Mutations in a minibinder against a LysR substrate binding domain

The target is a LysR substrate binding domain protein from Bacillota.

Target sequence: MDVTFSLEHNMKRIHDVKKHHLFDSGIYLICKKNDMLSRKRLIRESDLSGRTLMVGNTSPPELKAVQQRLIAGGNISYFNSPDHNTTLTNVASERGICLSPGFLNDHTGEFVWIPFDCQEKMPCALYTHKSESRKFVLDFVKMVQDKYKDDPLAV

Starting binder sequence: SGLDRRRVRRLLFMALSDDPKVSTEEEKRGYFRQLIEIVKNSTREEVPEILGIMYEVGQELERLAAERAAQ

Folding the sequences together gives this model.
Amino acid sequence: MDVTFSLEHNMKRIHDVKKHHLFDSGIYLICKKNDMLSRKRLIRESDLSGRTLMVGNTSPPELKAVQQRLIAGGNISYFNSPDHNTTLTNVASERGICLSPGFLNDHTGEFVWIPFDCQEKMPCALYTHKSESRKFVLDFVKMVQDKYKDDPLAV
Amino acid sequence: SGLDRRRVRRLLFMALSDDPKVSTEEEKRGYFRQLIEIVKNSTREEVPEILGIMYEVGQELERLAAERAAQ
């Protein structure tokens, strides 16, 4: 691919690419609109007591760390999901809630995405090949970067 | 949002594919120009939505490339 959007963690071992940093993505709680959690502006760990957390196999390390900390706390149940679509199906069926990186929000309105109160962030970037020189590719990268230049907050 | 998600997804798929049957270099130039205009005219709230689509398209393109290699 000529340009890839990715978590920086996924690209640590890739040496023939140039990193174009964008932002540090936050972690969000996903629930149905009728969930009482949807009324909150910020979700704290204590708000999840007695809930079932859907956990995906492909979670980034930062997200896995948060999920494991919540599970070790002993106040939540969890259920393993094989992928993101299955996780969202279970949330839609009111079988649980989940945590996700903010950049995955599709803004379709079926779910509510609420910031989760934690220190973990996921650095995100665009990646090009080191030798990339085509103007139309580099102009696209610059246009995206310029949107985050003055305010690196949050997705 | 005002973002045309189907159009953005199609443009990203066509622009980023390594399959020469999907896009030529000249066609990619046109797709990237349209994507630049879309990003330029997007709000700060809409740009993350474009990146999320780009992430999903990237996953799909990797799957399709693996399927082609297995044939």

All structures and binding outcomes here are computed, not measured.

The first candidate makes Glu25→Gly, Met54→Ile and Glu62→Tyr in the starting binder, which serves as the parent. Glu25 forms a salt bridge with target Arg134, Met54 in helix 3 lies against target Val3, Thr4, Phe5, Leu126 and Phe140, and Glu62 touches target Met1. The predicted effect on binding is a wash. Ile54 keeps only target Phe140, Gly25 loses the bridge and Tyr62 finds no steady partner, so the lost contacts appear dispensable or offset elsewhere.

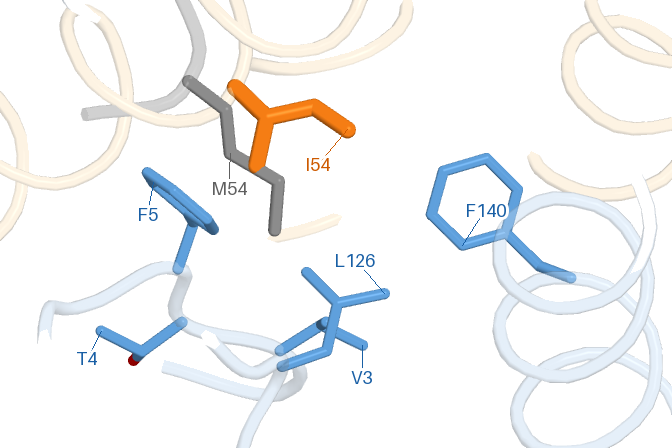
Met54→Ile beside target Val3, Thr4, Phe5, Leu126 and Phe140, with the old side chain gray, the new one orange and target residues blue. Throughout, dashed lines are the polar contacts of just the one model drawn; a bond that most other predictions lack is treated as absent in the text.

The next candidate carries Ala15→Ile, Leu35→Phe and Glu45→Leu. Leu35 in helix 2 rests on target Phe140, while Ala15 and Glu45 only graze target Asp2 and His107, respectively. The computed binding call is a large loss. The model cannot place this binder reliably, so crowding by the larger Phe35 is only a guess.

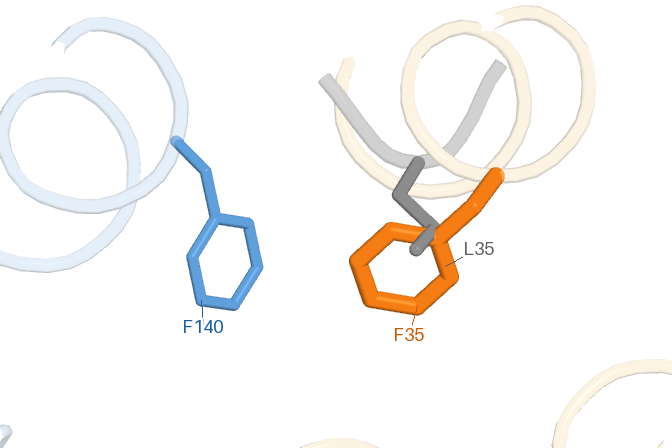
Leu35→Phe beside target Phe140.

Leu16→Gln, Ile36→Thr and Leu64→Glu come next. Leu16 in helix 1 touches target Val3, Ile36 covers target Asp139, Phe140 and Met143, and Leu64 has no lasting contact. With these mutations, the binder is expected to grip about as tightly as the parent. Gln16 hydrogen-bonds to the backbone of target Asp2 and Val3, and Thr36 retains target Phe140 and Met143. Both sites seem to accept polar side chains of modest size.

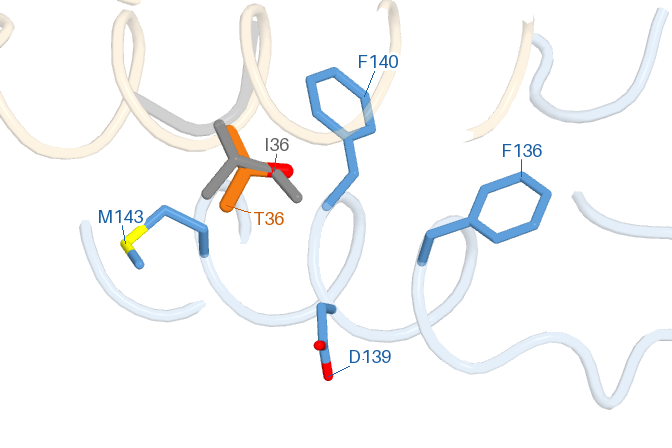
Ile36→Thr with target Phe136, Asp139, Phe140 and Met143.

Another candidate combines Glu25→Gln, Phe32→Ala and Leu35→Glu, all in helix 2. Besides the Glu25 bridge and the Leu35 contact, this alters a ring seated among target Val3, Phe136, Val137 and Phe140. Relative to the parent, predicted binding falls sharply. Ala32 and Glu35 hardly reach the target, and Gln25 disengages. Since the bridge was lost earlier without apparent cost, stripping the nonpolar cover from target Phe140 and its neighbors is the likelier cause.

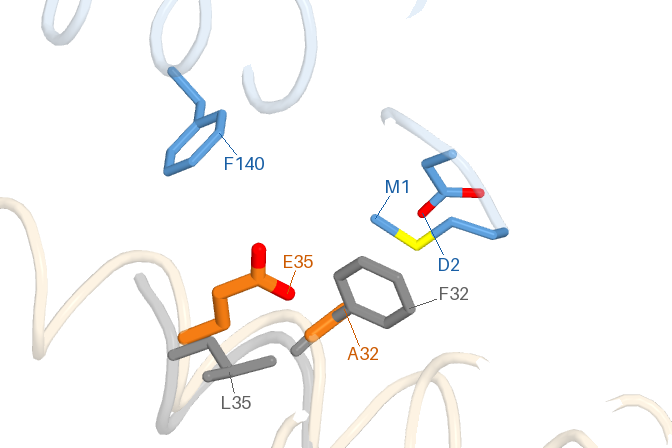
Phe32→Ala and Leu35→Glu near target Met1, Asp2 and Phe140, with the old binder laid onto the new pose.

Val39→Ile, Arg44→Tyr and Glu49→Leu follow. Val39 meets target Met143, Val144 and Lys147. Arg44, early in helix 3, pairs with target Asp151 and hydrogen-bonds to the backbone there and at target Lys147, while Glu49 touches target His107. The modelled verdict is inconsequential. Ile39 keeps the same partners, Tyr44 lies on target Asp151 and Leu153, and Leu49 adds target Asp106. New packing may compensate for the lost polar bonds.

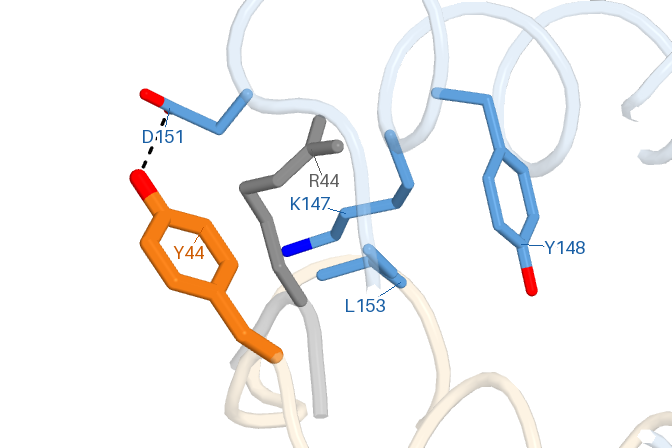
Arg44→Tyr with target Lys147, Tyr148, Asp151 and Leu153.

Val39→Ile returns with Asp18→Arg and Leu61→Tyr. Loop residue Asp18 hydrogen-bonds to the backbone of target Met1 and sits near the like-charged target Asp2, and Leu61 also touches target Met1. Predicted engagement of the target persists essentially unchanged. Arg18 now forms a salt bridge with target Asp2, while Ile39 and Tyr61 keep the old contacts. A charge pair at a chain end, probably mobile and exposed to water, may be worth little.

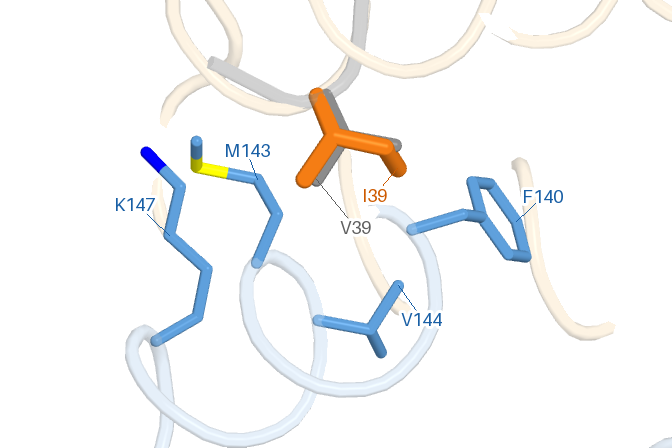
Val39→Ile with target Phe140, Met143, Val144 and Lys147.

The following candidate makes Ala15→Pro, Lys28→Glu and Phe32→Leu. Ala15 grazes target Asp2, Lys28 forms a salt bridge with it, and Phe32 occupies its nonpolar patch. The prediction is a probable impairment. Glu28 places like charges together, Leu32 no longer reaches target Val3, and Pro15 could distort helix 1, whose Leu16 also leaves target Val3. Any of these could contribute.

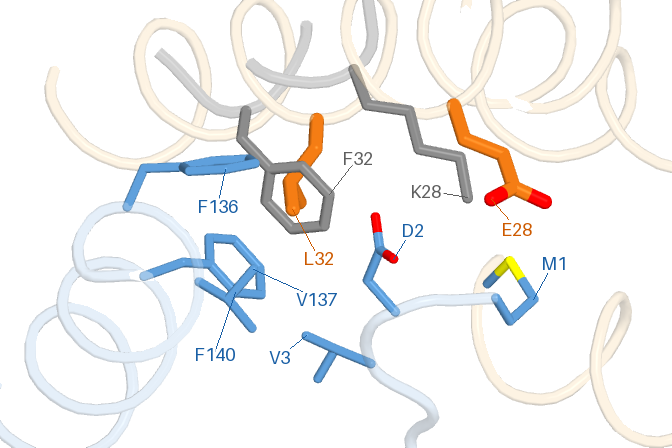
Phe32→Leu and Lys28→Glu with target Met1, Asp2, Val3, Phe136, Val137 and Phe140.

Leu35→Ile, Arg44→Met and Met54→Ser change two residues that touch target Phe140, along with the arginine paired with target Asp151. The predicted call is a heavy loss of binding. The binder shifts position, and Ser54 has no steady contact, although Ile35 stays on target Phe140 and Met44 lies along target Lys147, Tyr148, Asp151 and Ala154. Isoleucine was tolerated at 54, so that site may need nonpolar bulk more than methionine itself.

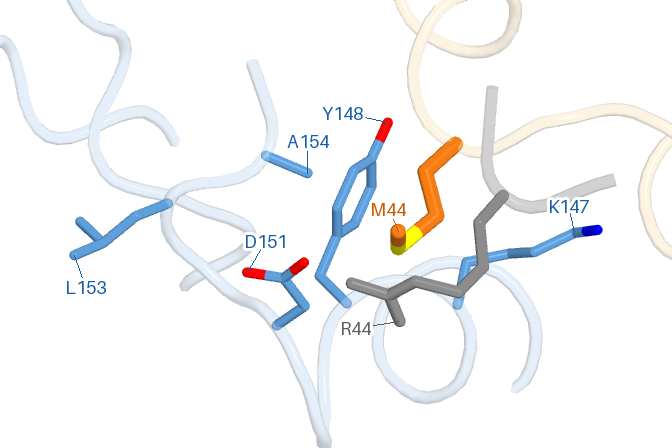
Arg44→Met with target Lys147, Tyr148, Asp151, Leu153 and Ala154.

Next are Glu37→Lys, Val39→Tyr and Leu61→Lys. Glu37 has no steady target contact, Val39 sits against target Met143, Val144 and Lys147, and Leu61 touches target Met1. Once these are made, the binder is predicted to grip more tightly, and this candidate becomes the parent. Tyr39 reaches target Phe140, Lys61 stays on target Met1, and binder Leu16 gains a backbone hydrogen bond with target Asp2. The added aromatic packing may help, but an indirect effect of Lys37, which still makes no steady contact, is also possible.

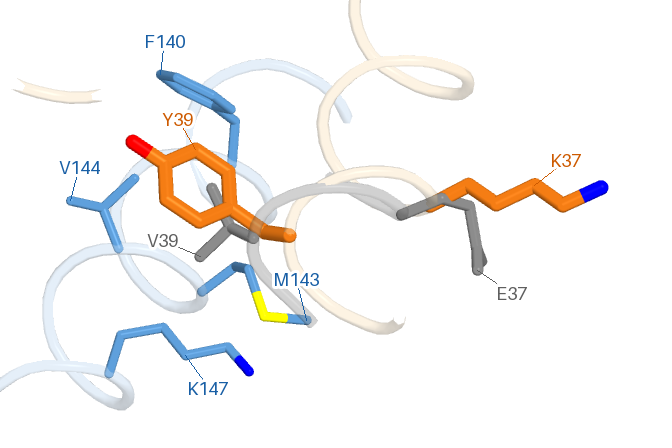
Val39→Tyr and Glu37→Lys, with target Phe140, Met143, Val144 and Lys147.

On this parent, Arg44→Lys, Val47→Gln and Leu51→Asn alter helix 3. Arg44 pairs with target Asp151, Val47 rests on target Lys147 and Tyr148, and Leu51 on target Phe5 and Phe23. The variant greatly reduces predicted binding. Lys44 preserves the salt bridge, but Gln47 leaves target Tyr148, and Asn51 gives up target Phe23 while hydrogen-bonding to that tyrosine. Polar amides probably suit this aromatic surface poorly, even when one finds a partner.

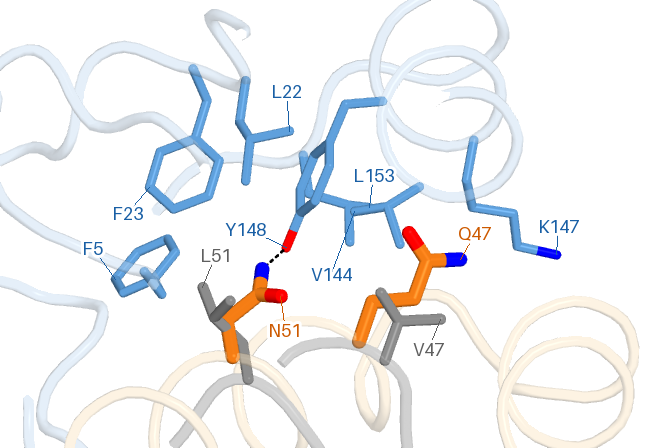
Leu51→Asn and Val47→Gln with target Phe5, Leu22, Phe23, Val144, Lys147, Tyr148 and Leu153.

Leu16→Ala, Leu35→Asp and Tyr55→Arg touch all three helices. Leu16 lies on target Met1 and Val3, Leu35 on target Phe140, and Tyr55 on target Phe5, Phe103 and Leu104. The computed verdict is strongly detrimental. No dependable bound structure emerges, so the reason is uncertain, though two charges aimed at nonpolar surfaces would plausibly be costly.

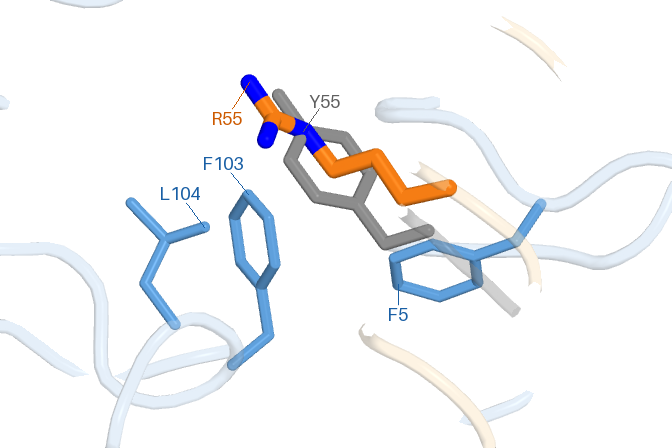
Tyr55→Arg with target Phe5, Phe103 and Leu104.

A further candidate makes Lys28→Asn, Ile36→Tyr and Arg44→Tyr. Lys28 and Arg44 form salt bridges with target Asp2 and Asp151, respectively, and Ile36 rests on target Asp139 and Phe140. Modelled engagement of the target wanes steeply. Both bridges disappear, Tyr44 settles by target Leu153 and Ala154, and Tyr36 adds target Met143. Tyr44 was tolerated on the earlier parent, which points toward the loss of Lys28, the bulk of Tyr36 or the combination.

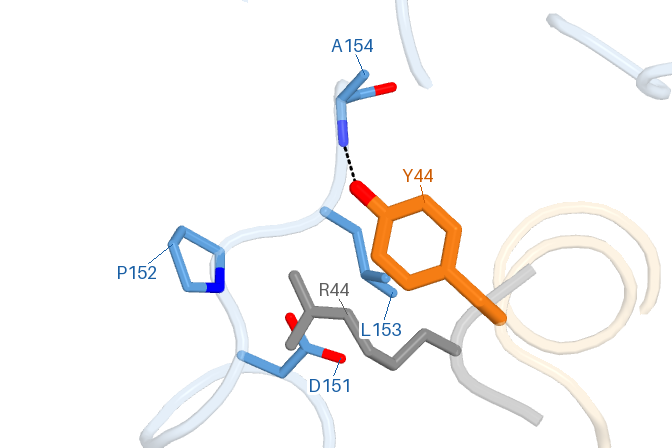
Arg44→Tyr with target Asp151, Pro152, Leu153 and Ala154.

Tyr39→Val and Lys61→Leu restore two starting residues, alongside Pro48→Val. Tyr39 covers target Phe140, Met143 and Val144, Lys61 touches target Met1, and Pro48 in helix 3 touches target His107 and Leu153. The prediction is a probable improvement, and this candidate becomes the parent. Val39 and Leu61 resume their original contacts. Val48 nestles against target Phe103, Tyr148 and Val155 and makes a backbone hydrogen bond with that tyrosine. Unlike proline, valine has a backbone NH to donate, which together with the new packing may explain the gain.

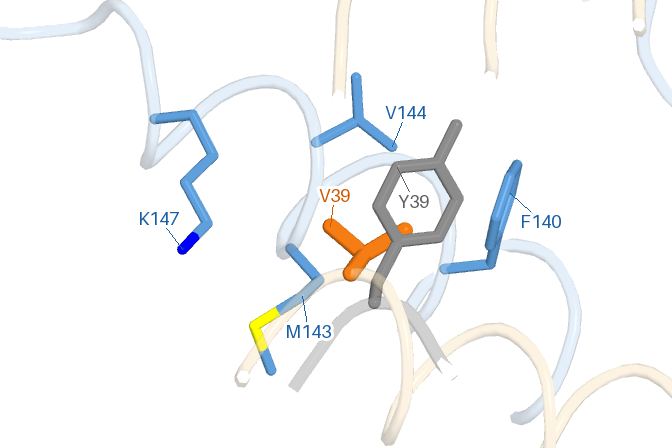
Tyr39→Val with target Phe140, Met143, Val144 and Lys147.

Asp18→Leu, Val48→Ile and Leu51→Trp are then tried. Asp18 bonds to the backbone of target Met1, Val48 sits by target Phe103, Tyr148 and Val155, and Leu51 meets target Phe5, Leu22, Phe23 and Val144. The computed binding call is a loss. Trp51 adds target Leu126 and Phe140, but Ile48 loses target Tyr148, Leu18 loses its hydrogen bond, and binder Val39 leaves target Val144. The extra bulk may push neighboring contacts apart.

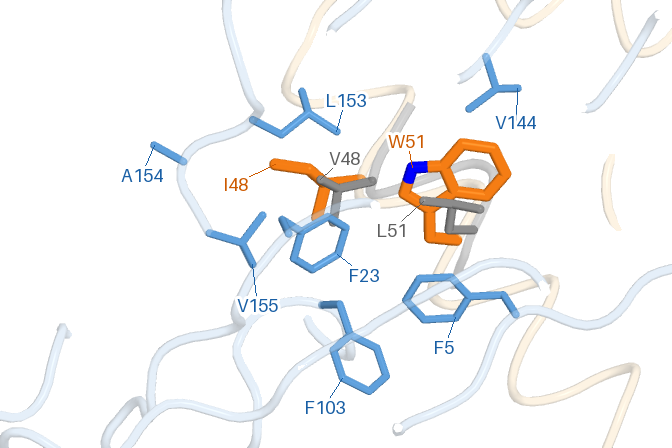
Leu51→Trp and Val48→Ile with target Phe5, Phe23, Phe103, Val144, Leu153, Ala154 and Val155.

The next candidate carries Ala15→Glu, Glu49→Phe and Tyr55→Pro. Ala15 brushes target Asp2, Glu49 touches target His107, and Tyr55 lies on target Phe103 and Leu104. So mutated, the binder is expected to grip far more loosely than the parent. Glu15 remains marginal, Phe49 moves to target Asp106, and Pro55 reaches only target Phe5. Proline removes the ring and probably bends helix 3, consistent with binder Met54 losing target Phe140.

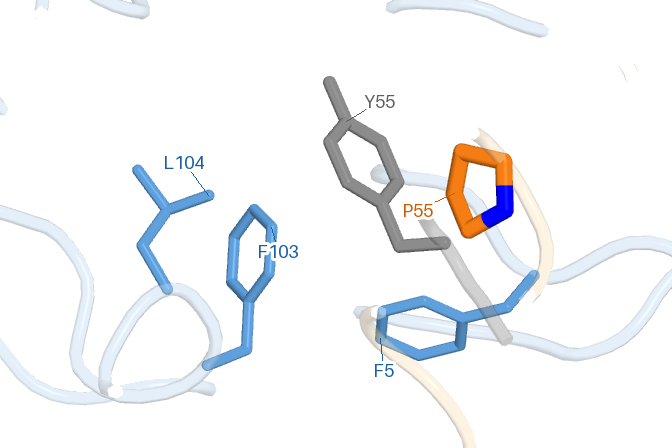
Tyr55→Pro with target Phe5, Phe103 and Leu104.

Arg5→Ala joins two mutations seen before, Leu35→Phe and Leu51→Asn. Arg5 in helix 1 bonds to the backbone of target Asp106, and the leucines occupy their nonpolar sites by target Phe140 and Phe23. Predicted binding drops far below the parent's. Ala5 loses contact, Phe35 stays on target Phe140, and Asn51 keeps only target Phe5 while again bonding to target Tyr148. Binder Arg44 and Val48 lose their backbone bonds to that tyrosine. An earlier parent lacked the Arg5 contacts, so the leucine replacements are stronger suspects.

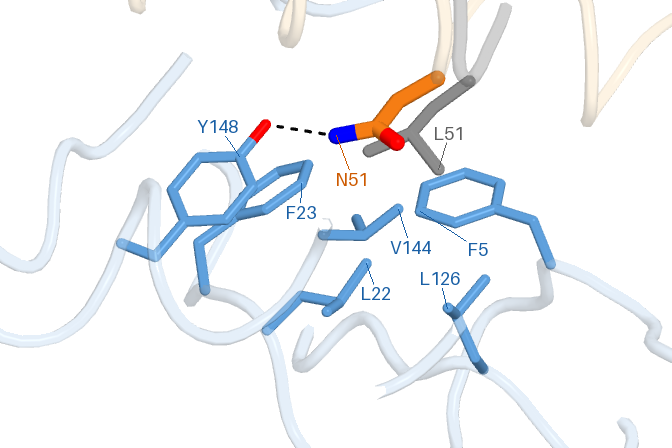
Leu51→Asn with target Phe5, Leu22, Phe23, Leu126, Val144 and Tyr148.

Leu16→Glu, Lys40→Arg and Leu61→Phe replace residues touching target Val3, Met143 and Met1, respectively. The predicted verdict is no real change. Arg40 and Phe61 keep the same partners. Glu16 hydrogen-bonds to the backbone of target Asp2 and Val3, as glutamine did, perhaps offsetting its repulsion from that aspartate.

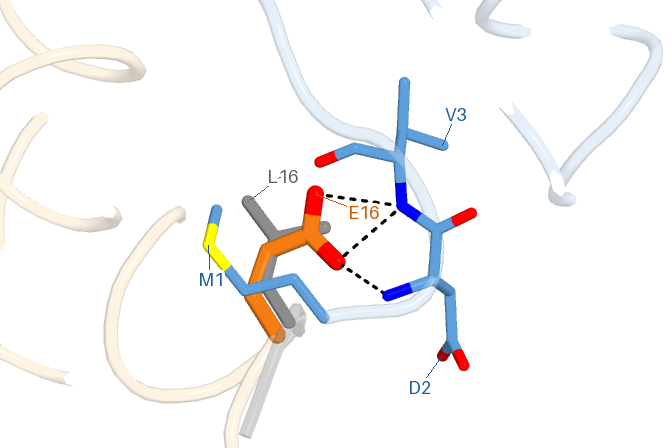
Leu16→Glu with target Met1, Asp2 and Val3.

Another candidate makes Asp18→Phe, Ser42→Trp and Val48→Leu. Asp18 bonds to the backbone of target Met1, loop residue Ser42 bonds through its own backbone to target Lys147, and Val48 contacts target Phe103, Tyr148 and Val155. Predicted engagement weakens. Phe18 trades its bond for packing, and Trp42 adds nothing. Leu48 keeps the backbone bond but swaps packing on target Tyr148 and Val155 for target Phe23. As with isoleucine, a larger side chain may fit less well, though both candidates also replace Asp18.

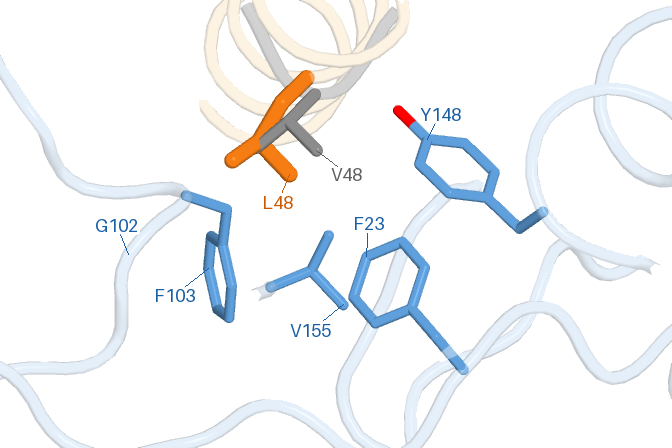
Val48→Leu with target Phe23, Gly102, Phe103, Tyr148 and Val155.

Lys28→His, Val39→Phe and Arg44→Leu follow. Lys28 pairs with target Asp2, Val39 meets target Met143, Val144 and Lys147, and Arg44 hydrogen-bonds to target Lys147, Tyr148 and Asp151. The computed outcome is a probable impairment. His28 replaces the salt bridge with a hydrogen bond, Phe39 reaches target Phe140 as tyrosine did, and Leu44 keeps only packing. Since a ring at 39 appeared in an improved candidate, the weakened polar contacts are the likelier explanation.

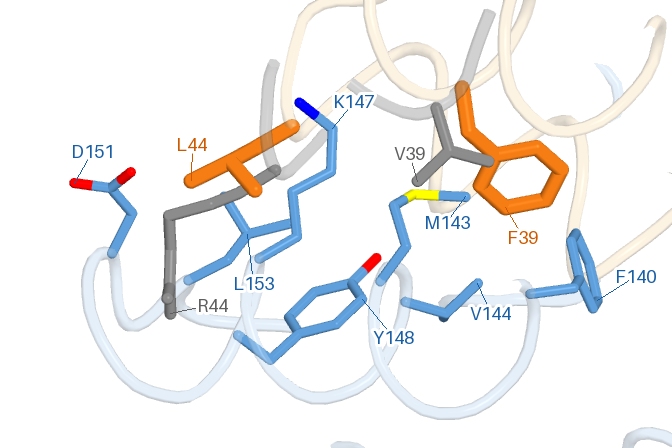
Arg44→Leu and Val39→Phe with target Phe140, Met143, Val144, Lys147, Tyr148, Asp151 and Leu153.

The best design overall is the parent carrying Glu37→Lys and Pro48→Val, its only differences from the start. It is predicted to bind far better than the starting binder, with a confidently modelled interface. Val48 offers the clearer structural explanation, but neither mutation is tested alone.

Final binder sequence: SGLDRRRVRRLLFMALSDDPKVSTEEEKRGYFRQLIKIVKNSTREEVVEILGIMYEVGQELERLAAERAAQ

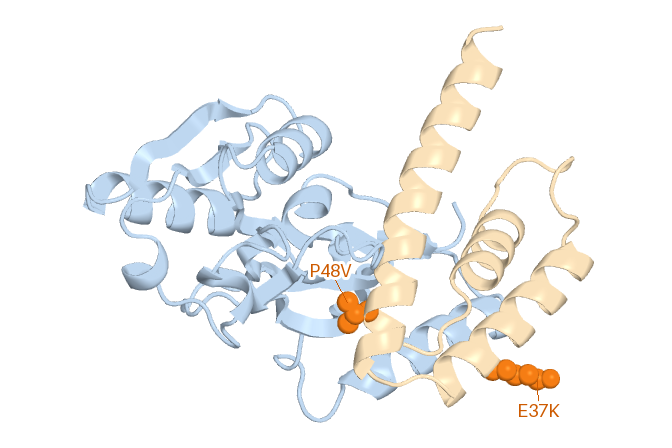
The whole final complex, with the target pale blue, the binder pale orange and the side chains that differ from the start as orange spheres.

The predictions favor a nonpolar face across binder helices 2 and 3, although grouped mutations make each preference an inference. Helix 2 supplies Phe32, Leu35 and a compact residue at 36 around target Phe140, with valine or another nonpolar side chain at 39 by target Met143 and Val144. Helix 3 supplies Val47 and Val48 by target Tyr148, Leu51 by target Phe5 and Phe23, methionine or isoleucine at 54, and Tyr55 on target Phe103 and Leu104.

Around that face, the predictions favor Lys28 opposite target Asp2, backbone hydrogen bonds to target Lys147 and Tyr148, and retaining Lys37 and Arg44, though the arginine is sometimes replaceable. Binder positions 16, 25 and 61 look permissive. The model disfavors candidates that shrink the core side chains or put charges or amides among them, enlarge Val48 or Leu51, or place proline at 15 or 55. Every candidate that replaces Leu35 is predicted to bind far worse, so that leucine is best left alone.